A methionine on a loop of bacterial phenolic acid decarboxylase marks this binding site, with both chains of an antibody Fv gathered around it. Nearby, the target's strands form a largely aromatic pocket.

Target: MKMDCRTLADFLGMHFIYTYDNGWEYELYVKNSHTIDYRIHGGMVAGRWVKNQEVDLVQLIEGVFKITWTEPTGTDVALDFMPCEKRVHGMIFFPKLGT

Starting antibody: VH: EVQLVQSGAEVKKPGESLKISCKGSGYTFTDYWMGWVRQMPGKGLEWMGIIFPDDSDTRYSPSFQGQVTISADKSISTAYLQWSSLKASDTAMYYCARLFHDFGILLFFAYWGQGTLVTVSS VL: QSVLTQPPSVSGAPGQRVTISCTGSSSNSGIPNNYHWYQQLPGTAPKLLIYGVSRRASGVPDRFSGSKSGTSASLAITGLQSEDEADYYCQSDDYYRSRLVFGGGTKLTVL

Folding the sequences together gives this model.
């Protein structure tokens, strides 16, 4: 059976576990059109959900979704999800380092 | 503004129990991890553990696991550090500090209490 | 167990630049922006100085700066003043061991 993953309505309520290139493993729940819950699987606060994180969520094309948000320290996170292909691509933009 | 106010200095004997406190104000107490840090006389800082007050999720440094109890009472915005039987080697300054976290991995102590000096002498 | 190594002491004359190093283990090297610095003046609680390698906490003068290269972080202090005489601690975390780590501390003496 083909997984229904084409529209924003299909994307809401999805649950992902994914790993960045540096080995960090995260879990993310698309709670609604403006909100996610997420948690990191390692480090001192491993397993603790960050609940109700406000995000911008947009469908880029059929089956491709972007979630963006900014952490309190100014760290920007941008994730592209392709649920049908079981792929995610993410970038984390830490604040510029000093000289 | 944000304040962490600790209980006063303690002079105790080996074998006695002790519970020291840290009251947070000026912020939503249940939204932030509270940590405890030991500083032995003339020595550096050692983190002891952290607690998330909303549900008392508690994480200990391996060096302190089983040696102390960290707890919180969210109804009065207070965290606690407790010994069931003090040793002379527990003589130190103890700080509470509010942990700030970013993306779950960028972890630092933004605000510190004034410290509680615990002296355990025979 | 400490995985952050700092020199025990550094010194400098007023107006000069000093740097304090903080060298981490390989387990910390893949985590950007995970180095933080604290100042502890004599007889006082530690105070956050720098977070995320290079971001200054509120009220910290711009003569304090942080940087990182590989597994080593540095705190630089320019225009050294007598009030900068203190102990300085770096701090990081270990993703795989789920623990916070302080460096051993560095005593800064202003000559």
């Amino acid at each position: 059976m083909k997984m229904d993953c084409r529209t924003l309505a299909d994307f809401l309520g999805m649950h992902f576990i994914y790993t960045y290139d540096n080995g960090w493993e995260y879990e993310l729940y698309v709670k609604n059109s403006h909100t996610i819950d997420y948690r990191i699987h390692g480090g001192m606060v491993a397993g603790r959900w960050v609940k109700n994180q406000e995000v911008d969520l947009v469908q880029l094309i059929e089956g491709v979704f972007k979630i963006t948000w900014t952490e309190p320290t100014g760290t920007d996170v941008a994730l592209d999800f392709m649920p049908c292909e079981k792929r995610v691509h993410g970038m984390i933009f830490f604040p510029k380092l000093g000289t | 503004e944000v304040q962490l106010v600790q209980s006063g200095a303690e002079v105790k004997k080996p074998g006695e129990s002790l519970k020291i406190s840290c009251k947070g104000s000026g912020y939503t107490f249940t939204d932030y991890w509270m940590g405890w840090v030991r500083q032995m006389p003339g020595k550096g800082l050692e983190w002891m553990g952290i607690i998330f007050p909303d549900d008392s999720d508690t994480r200990y440094s391996p060096s302190f696991q089983g040696q102390v109890t960290i707890s919180a009472d969210k109804s009065i915005s207070t965290a606690y550090l407790q010994w069931s039987s003090l040793k002379a080697s527990d003589t130190a300054m103890y700080y509470c500090a509010r942990l700030f976290h970013d993306f779950g991995i960028l972890l630092f102590f933004a605000y510190w209490g004034q410290g509680t000096l615990v002296t355990v002498s025979s | 167990q400490s995985v952050l190594t700092q020199p025990p002491s550094v010194s400098g004359a007023p107006g000069q630049r000093v740097t304090i190093s903080c060298t981490g283990s390989s387990s910390n090297s893949g985590i950007p922006n995970n180095y933080h610095w604290y100042q502890q003046l004599p007889g006082t609680a530690p105070k956050l100085l720098i977070y995320g390698v290079s971001r200054r906490a509120s009220g910290v003068p711009d003569r304090f700066s942080g940087s990182k290269s590989g597994t080593s972080a540095s705190l630089a202090i320019t225009g050294l003043q007598s009030e900068d005489e203190a102990d300085y601690y770096c701090q990081s975390d270990d993703y795989y061991r789920s623990r916070l780590v302080f460096g051993g501390g560095t005593k800064l003496t202003v000559l």

Every structure and change in binding described here is computed, and none is measured. Antibody residues carry HC (heavy chain) or LC (light chain) and are numbered sequentially along each chain; unprefixed residues are the target's. Each design is built on and compared with the reference, the best so far, which is initially the starting antibody.

HC Arg59 hydrogen-bonds to the backbone of Met44 and Ala46, while HC Ile105 rests against Trp24 and Ile40. Does HC R59K with HC I105K give better predicted affinity than the reference has?

Prediction: No, about equal affinity. HC Lys59 touches Met44 without those bonds, and HC Lys105 meets Trp24 and Ile92. Lysine's long hydrocarbon stem may supply enough packing to compensate.

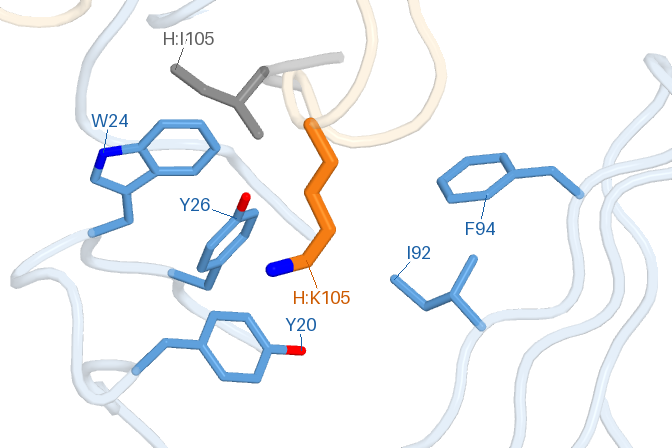
HC I105K near Trp24 and Ile92, with the old side chain gray, the new one orange and target residues blue. Each close-up shows one of several predicted models, with close polar atoms joined by dashes; the text follows the consensus of the predictions, so the two can differ.

LC Tyr96 only grazes Asn22 and Gly23. Which direction does modelled affinity move with LC Y96H?

Prediction: It stays roughly put. The histidine makes no lasting contact, and there was probably little to lose.

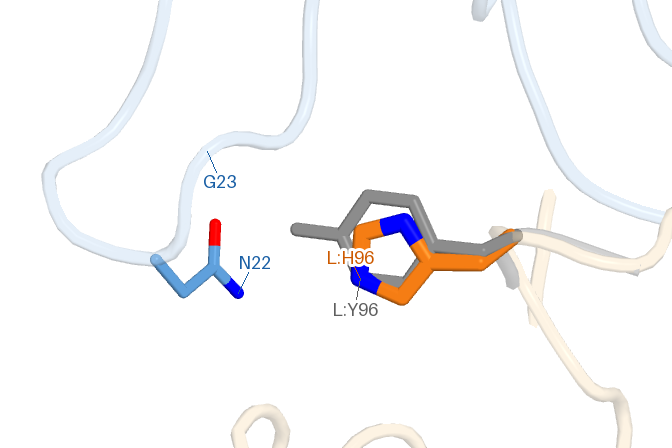
LC Y96H beside Asn22 and Gly23.

LC Tyr95 lies against Trp24, Ile40 and Gly42 and hydrogen-bonds to the backbone of Glu25, Gly42 and Gly43. HC Arg59 holds the Met44 loop. Where does HC R59W with LC Y95I land relative to the reference?

Prediction: Far below it. The complex cannot be modelled with confidence, so contacts offer no explanation, and neither swap can be blamed alone.

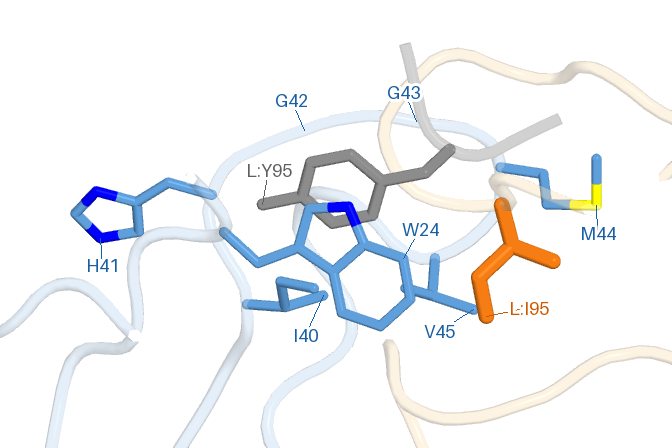
LC Y95I with Trp24 and the stretch from Ile40 to Val45.

LC Ser98 touches Gly43 and hydrogen-bonds to its backbone. Is LC S98G expected to make a weaker binder?

Prediction: Not weaker, just about equivalent. Glycine merely brushes Gly43 and Met44, suggesting that the serine's bond is dispensable.

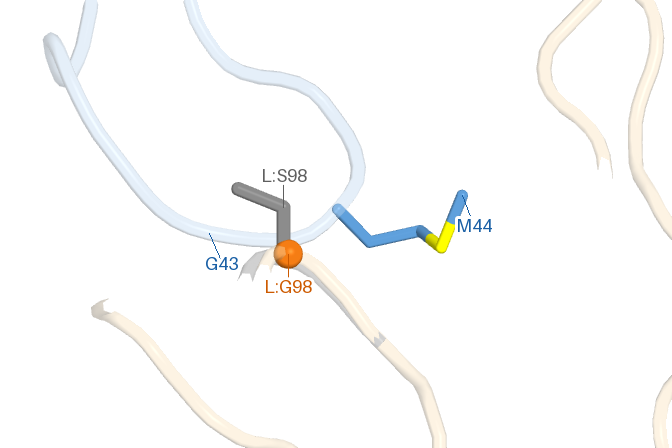
LC S98G next to Gly43 and Met44.

HC Leu107, in CDR-H3, sits against Met44 and Val45. Is HC L107E predicted to strengthen, weaken or preserve binding?

Prediction: It strengthens binding, and this design becomes the reference. The glutamate lies along Gly43 and Met44 and hydrogen-bonds to the Met44 backbone. A glycine-rich loop leaves its backbone accessible, which probably rewards a hydrogen-bond acceptor that leucine cannot offer.

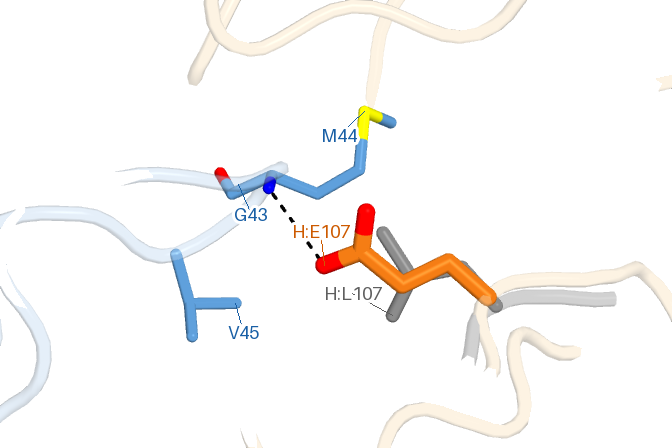
HC L107E beside Gly43, Met44 and Val45.

HC Asp57, in CDR-H2, forms a salt bridge with Arg48. How should HC D57Y rank against the reference?

Prediction: Level with it. Tyrosine leans on Gly47 and Arg48 and hydrogen-bonds to the backbone of Ala46 and Arg48, perhaps repaying the lost charge pair.

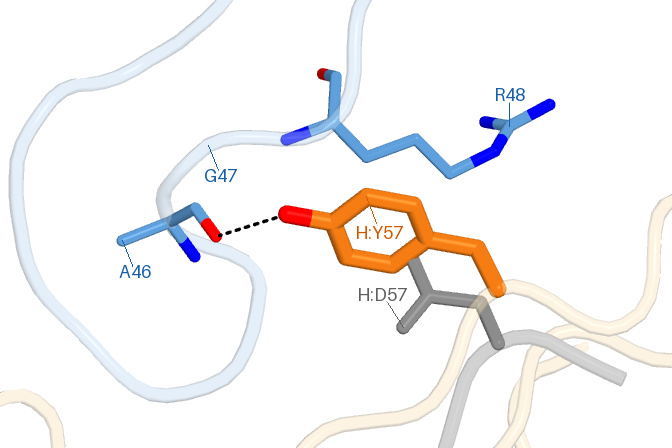
HC D57Y with Ala46, Gly47 and Arg48.

HC Trp33, in CDR-H1, covers Val45 and Arg48. Does HC W33A improve computed affinity?

Prediction: No, affinity is about equal. Alanine has no stable contact, but HC Phe52 reaches Val45 and HC Asp54 pairs with Arg48, so neighbours may fill in.

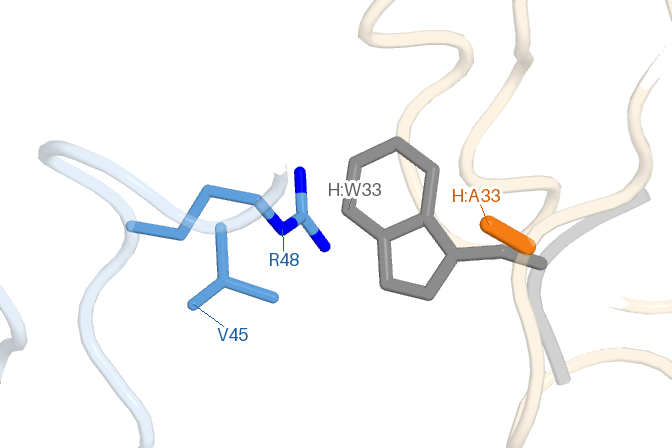
HC W33A near Val45 and Arg48.

HC His101 touches Val45. HC Asp102 hydrogen-bonds to Thr73 and Thr75 and contacts Phe94, but sits near the like charge of Glu71. Which way does predicted affinity move with HC H101L and HC D102G?

Prediction: Essentially nowhere. Leucine keeps the Val45 contact, while glycine scarcely reaches the target. Relief from repulsion may offset the lost hydrogen bonds.

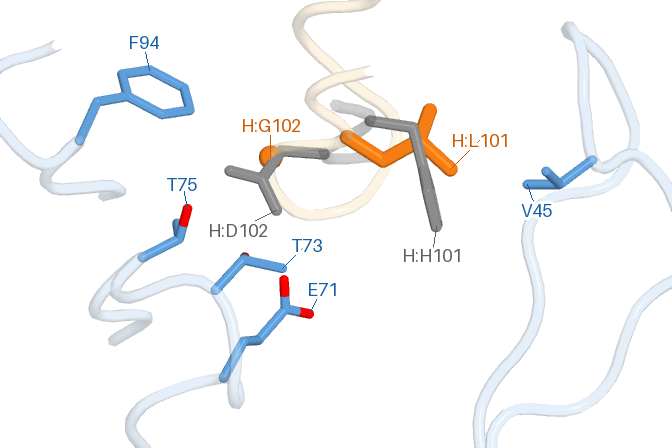
HC H101L and HC D102G with Val45, Glu71, Thr73 and Thr75.

HC Phe52 rests on Arg48. HC Phe103, in CDR-H3, occupies the pocket lined by Tyr26, Tyr38, Trp69, Glu71, Val77 and Ile92. Where does HC F52D with HC F103M land?

Prediction: Below the reference. The aspartate forms a salt bridge with Arg48, and methionine keeps the pocket contacts except Glu71. A flexible chain may suit aromatic walls less well than a ring, though either swap could be responsible.

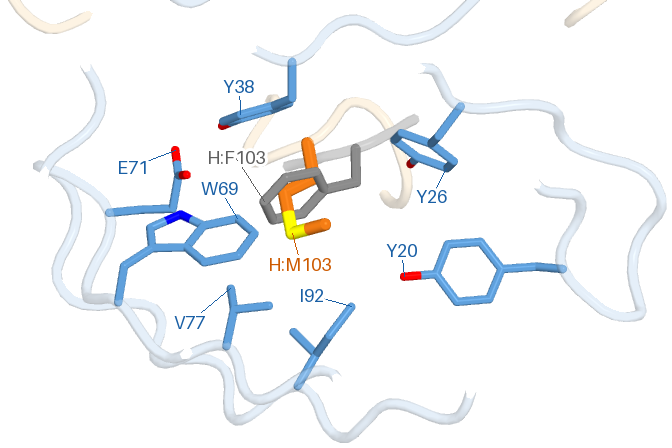
HC F103M among Tyr26, Tyr38, Trp69 and Ile92.

LC Tyr51, a framework residue, touches Leu97 and hydrogen-bonds to the backbone of Pro95 and Leu97. With HC Phe103 again leaving the pocket, do HC F103M and LC Y51I make a weaker predicted binder?

Prediction: Yes, a weaker binder. Isoleucine keeps only the Leu97 packing, methionine misses Glu71 and Ile92, and HC Glu107 loses its bond to Met44. The repeated decline casts suspicion on HC Met103 without isolating it.

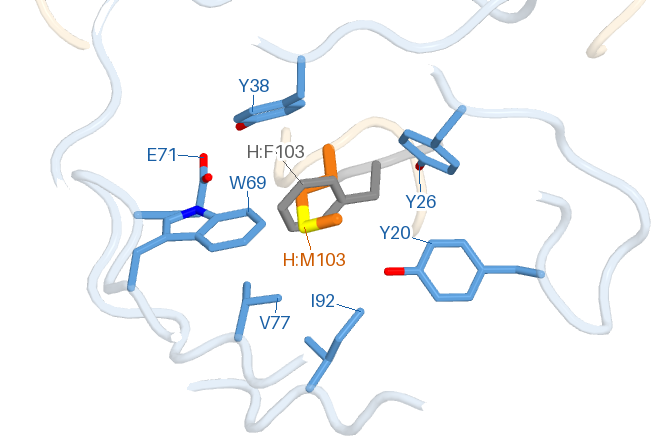
HC F103M with Tyr26, Trp69, Glu71 and Val77.

HC Trp33 contacts Val45 and Arg48, and HC Glu107 lies on Gly43 and Met44, bonding to the latter's backbone. Is HC W33D with HC E107M expected to strengthen, weaken or preserve binding?

Prediction: It weakens binding, by this estimate. Aspartate hardly reaches Val45, and methionine meets Met44 and Val45 without a hydrogen bond. Since alanine is tolerated at HC 33, that lost bond is a plausible cause, although the new charge may also cost something.

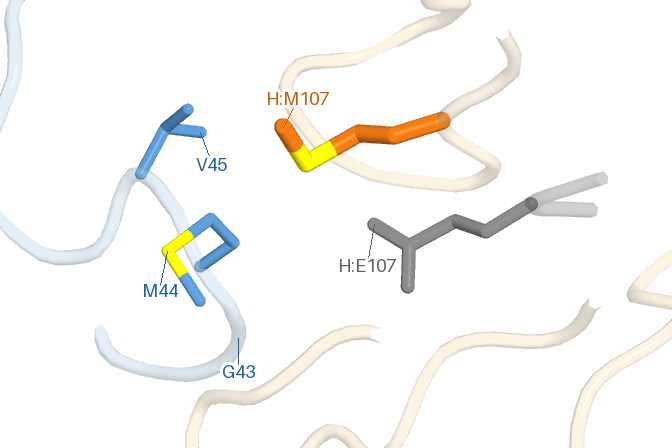
HC E107M beside Gly43, Met44 and Val45.

HC His101 contacts Val45, while LC Tyr95 rests on Trp24 and Gly42 and bonds to nearby target backbone. How should HC H101F with LC Y95F rank?

Prediction: Level with the reference. HC Phe101 touches Ile40 and Val45, and LC Phe95 retains the packing but no hydrogen bonds. The ring may matter more than the hydroxyl, unless the heavy-chain swap masks a loss.

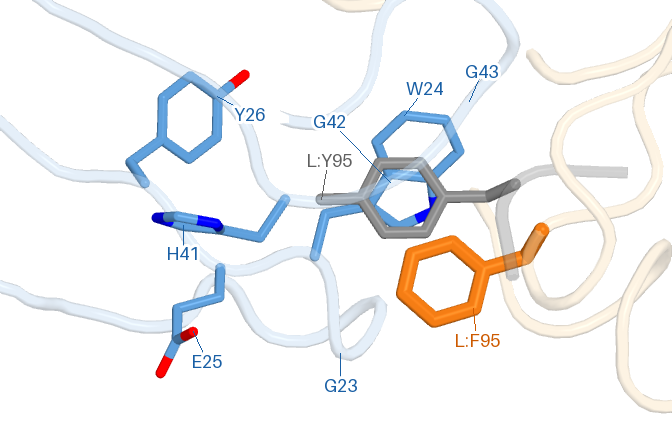
LC Y95F near Trp24, Glu25, Gly42 and Gly43.

HC Asp57 pairs with Arg48, and HC Phe103 fills the pocket, its backbone bonded to Tyr26. Does HC D57E with HC F103Y give better predicted affinity?

Prediction: Yes, far better, making this the new reference. Glutamate keeps the salt bridge and also lies against Arg48. Tyrosine adds hydrogen bonds to Tyr18 and Tyr20, a backbone bond to Tyr38 and contact with Leu79. Longer reach at either position could explain the gain.

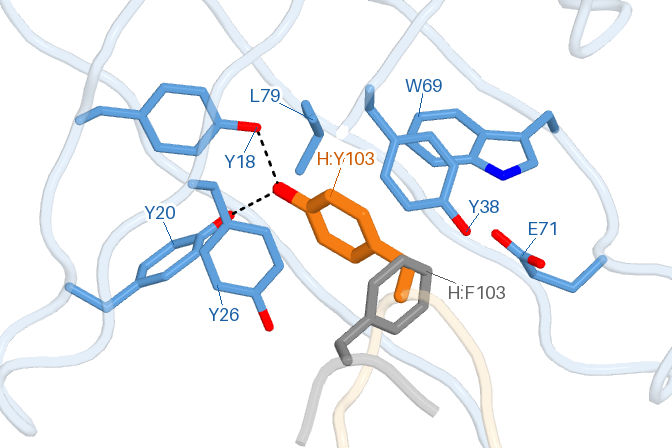
HC F103Y among Tyr18, Tyr20, Tyr38 and Leu79.

HC Asp55 makes a salt bridge with Arg48, and LC Leu100 touches Met44. Which direction does modelled affinity take with HC D55E and LC L100Y?

Prediction: Downward. Both new residues keep their partners, but HC Ile105 leaves Trp24, Tyr26 and Ile40 for Asn22. Added bulk may be displacing CDR-H3, though neither swap is tested alone.

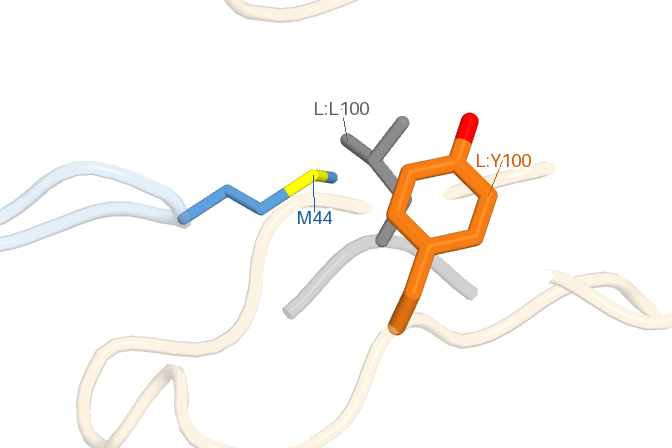
LC L100Y against Met44.

HC Tyr103 hydrogen-bonds to Tyr18 and Tyr20 within the pocket, and HC Ile105 contacts Trp24, Tyr26 and Ile40. Where does HC Y103F with HC I105L land relative to the reference?

Prediction: Above it, and both swaps are carried forward. Phenylalanine gives up the hydroxyl's bonds but still reaches Leu79, while leucine rests on Trp24 and Ile40. The contacts do not explain the gain, but those bonds appear unnecessary here.

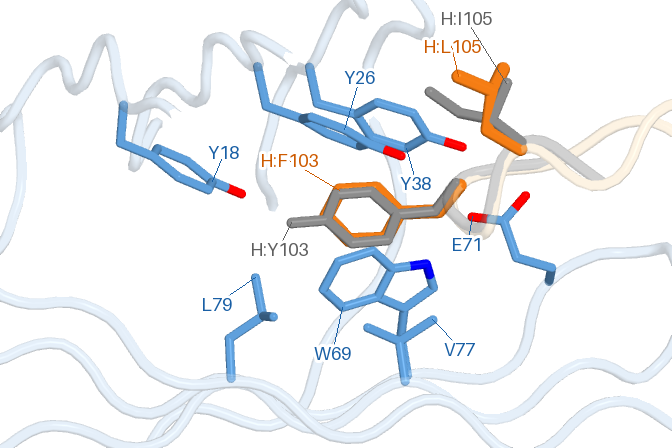
HC Y103F and HC I105L with Tyr18, Tyr26, Trp69 and Leu79.

HC Phe103 now touches Tyr26, Tyr38, Trp69, Glu71, Val77, Leu79 and Ile92. Is HC F103L expected to make a weaker binder?

Prediction: Yes, a far weaker one. Leucine keeps the backbone bond to Tyr26 but loses Glu71 and Leu79. As this swap stands alone, it suggests that the pocket needs a ring's size and shape as well as hydrophobicity.

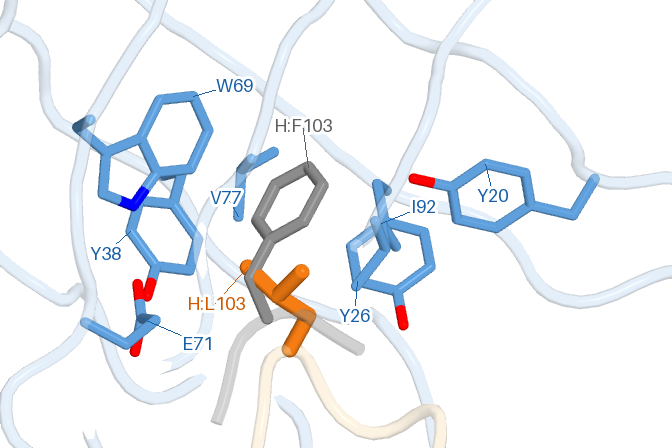
HC F103L among Tyr26, Tyr38, Trp69 and Glu71.

The best design overall carries HC D57E, HC I105L and HC L107E, and is predicted to bind far better than the start.

Its sequence: VH: EVQLVQSGAEVKKPGESLKISCKGSGYTFTDYWMGWVRQMPGKGLEWMGIIFPDDSETRYSPSFQGQVTISADKSISTAYLQWSSLKASDTAMYYCARLFHDFGLLEFFAYWGQGTLVTVSS VL: QSVLTQPPSVSGAPGQRVTISCTGSSSNSGIPNNYHWYQQLPGTAPKLLIYGVSRRASGVPDRFSGSKSGTSASLAITGLQSEDEADYYCQSDDYYRSRLVFGGGTKLTVL

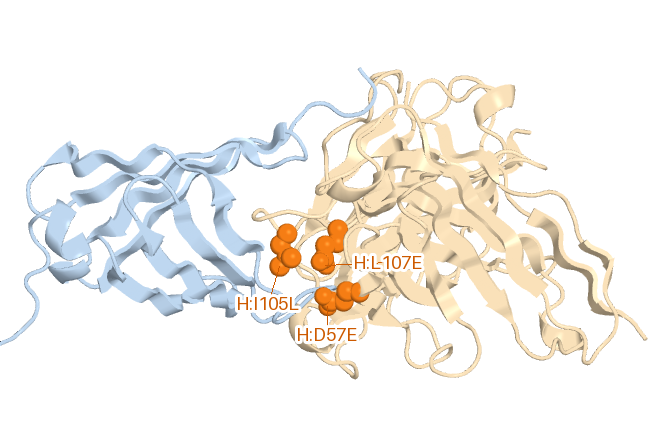
The final complex, with the target pale blue, the antibody pale orange and side chains that differ from the start as orange spheres.

The predictions favor an aromatic ring at HC 103, either phenylalanine or tyrosine, to fill the pocket between Tyr26, Tyr38 and Trp69. At the Met44 loop, they favor glutamate at HC 107 to bond with the backbone, while HC Trp47, HC Ile50 and LC Leu100 surround the methionine. Glutamate at HC 57 facing Arg48 and leucine at HC 105 against Trp24 and Ile40 complete the best combination, though neither is tested alone. A ring at LC 95 also appears to suit Trp24.

There is more freedom at LC 96 and LC 98, and alanine is tolerated at HC 33. The clearest thing to avoid is leucine at HC 103, and probably methionine there too. On the less certain evidence of paired swaps, the predictions also disfavor methionine at HC 107 with aspartate at HC 33, tryptophan at HC 59 with isoleucine at LC 95, and larger side chains at HC 55 and LC 100 together.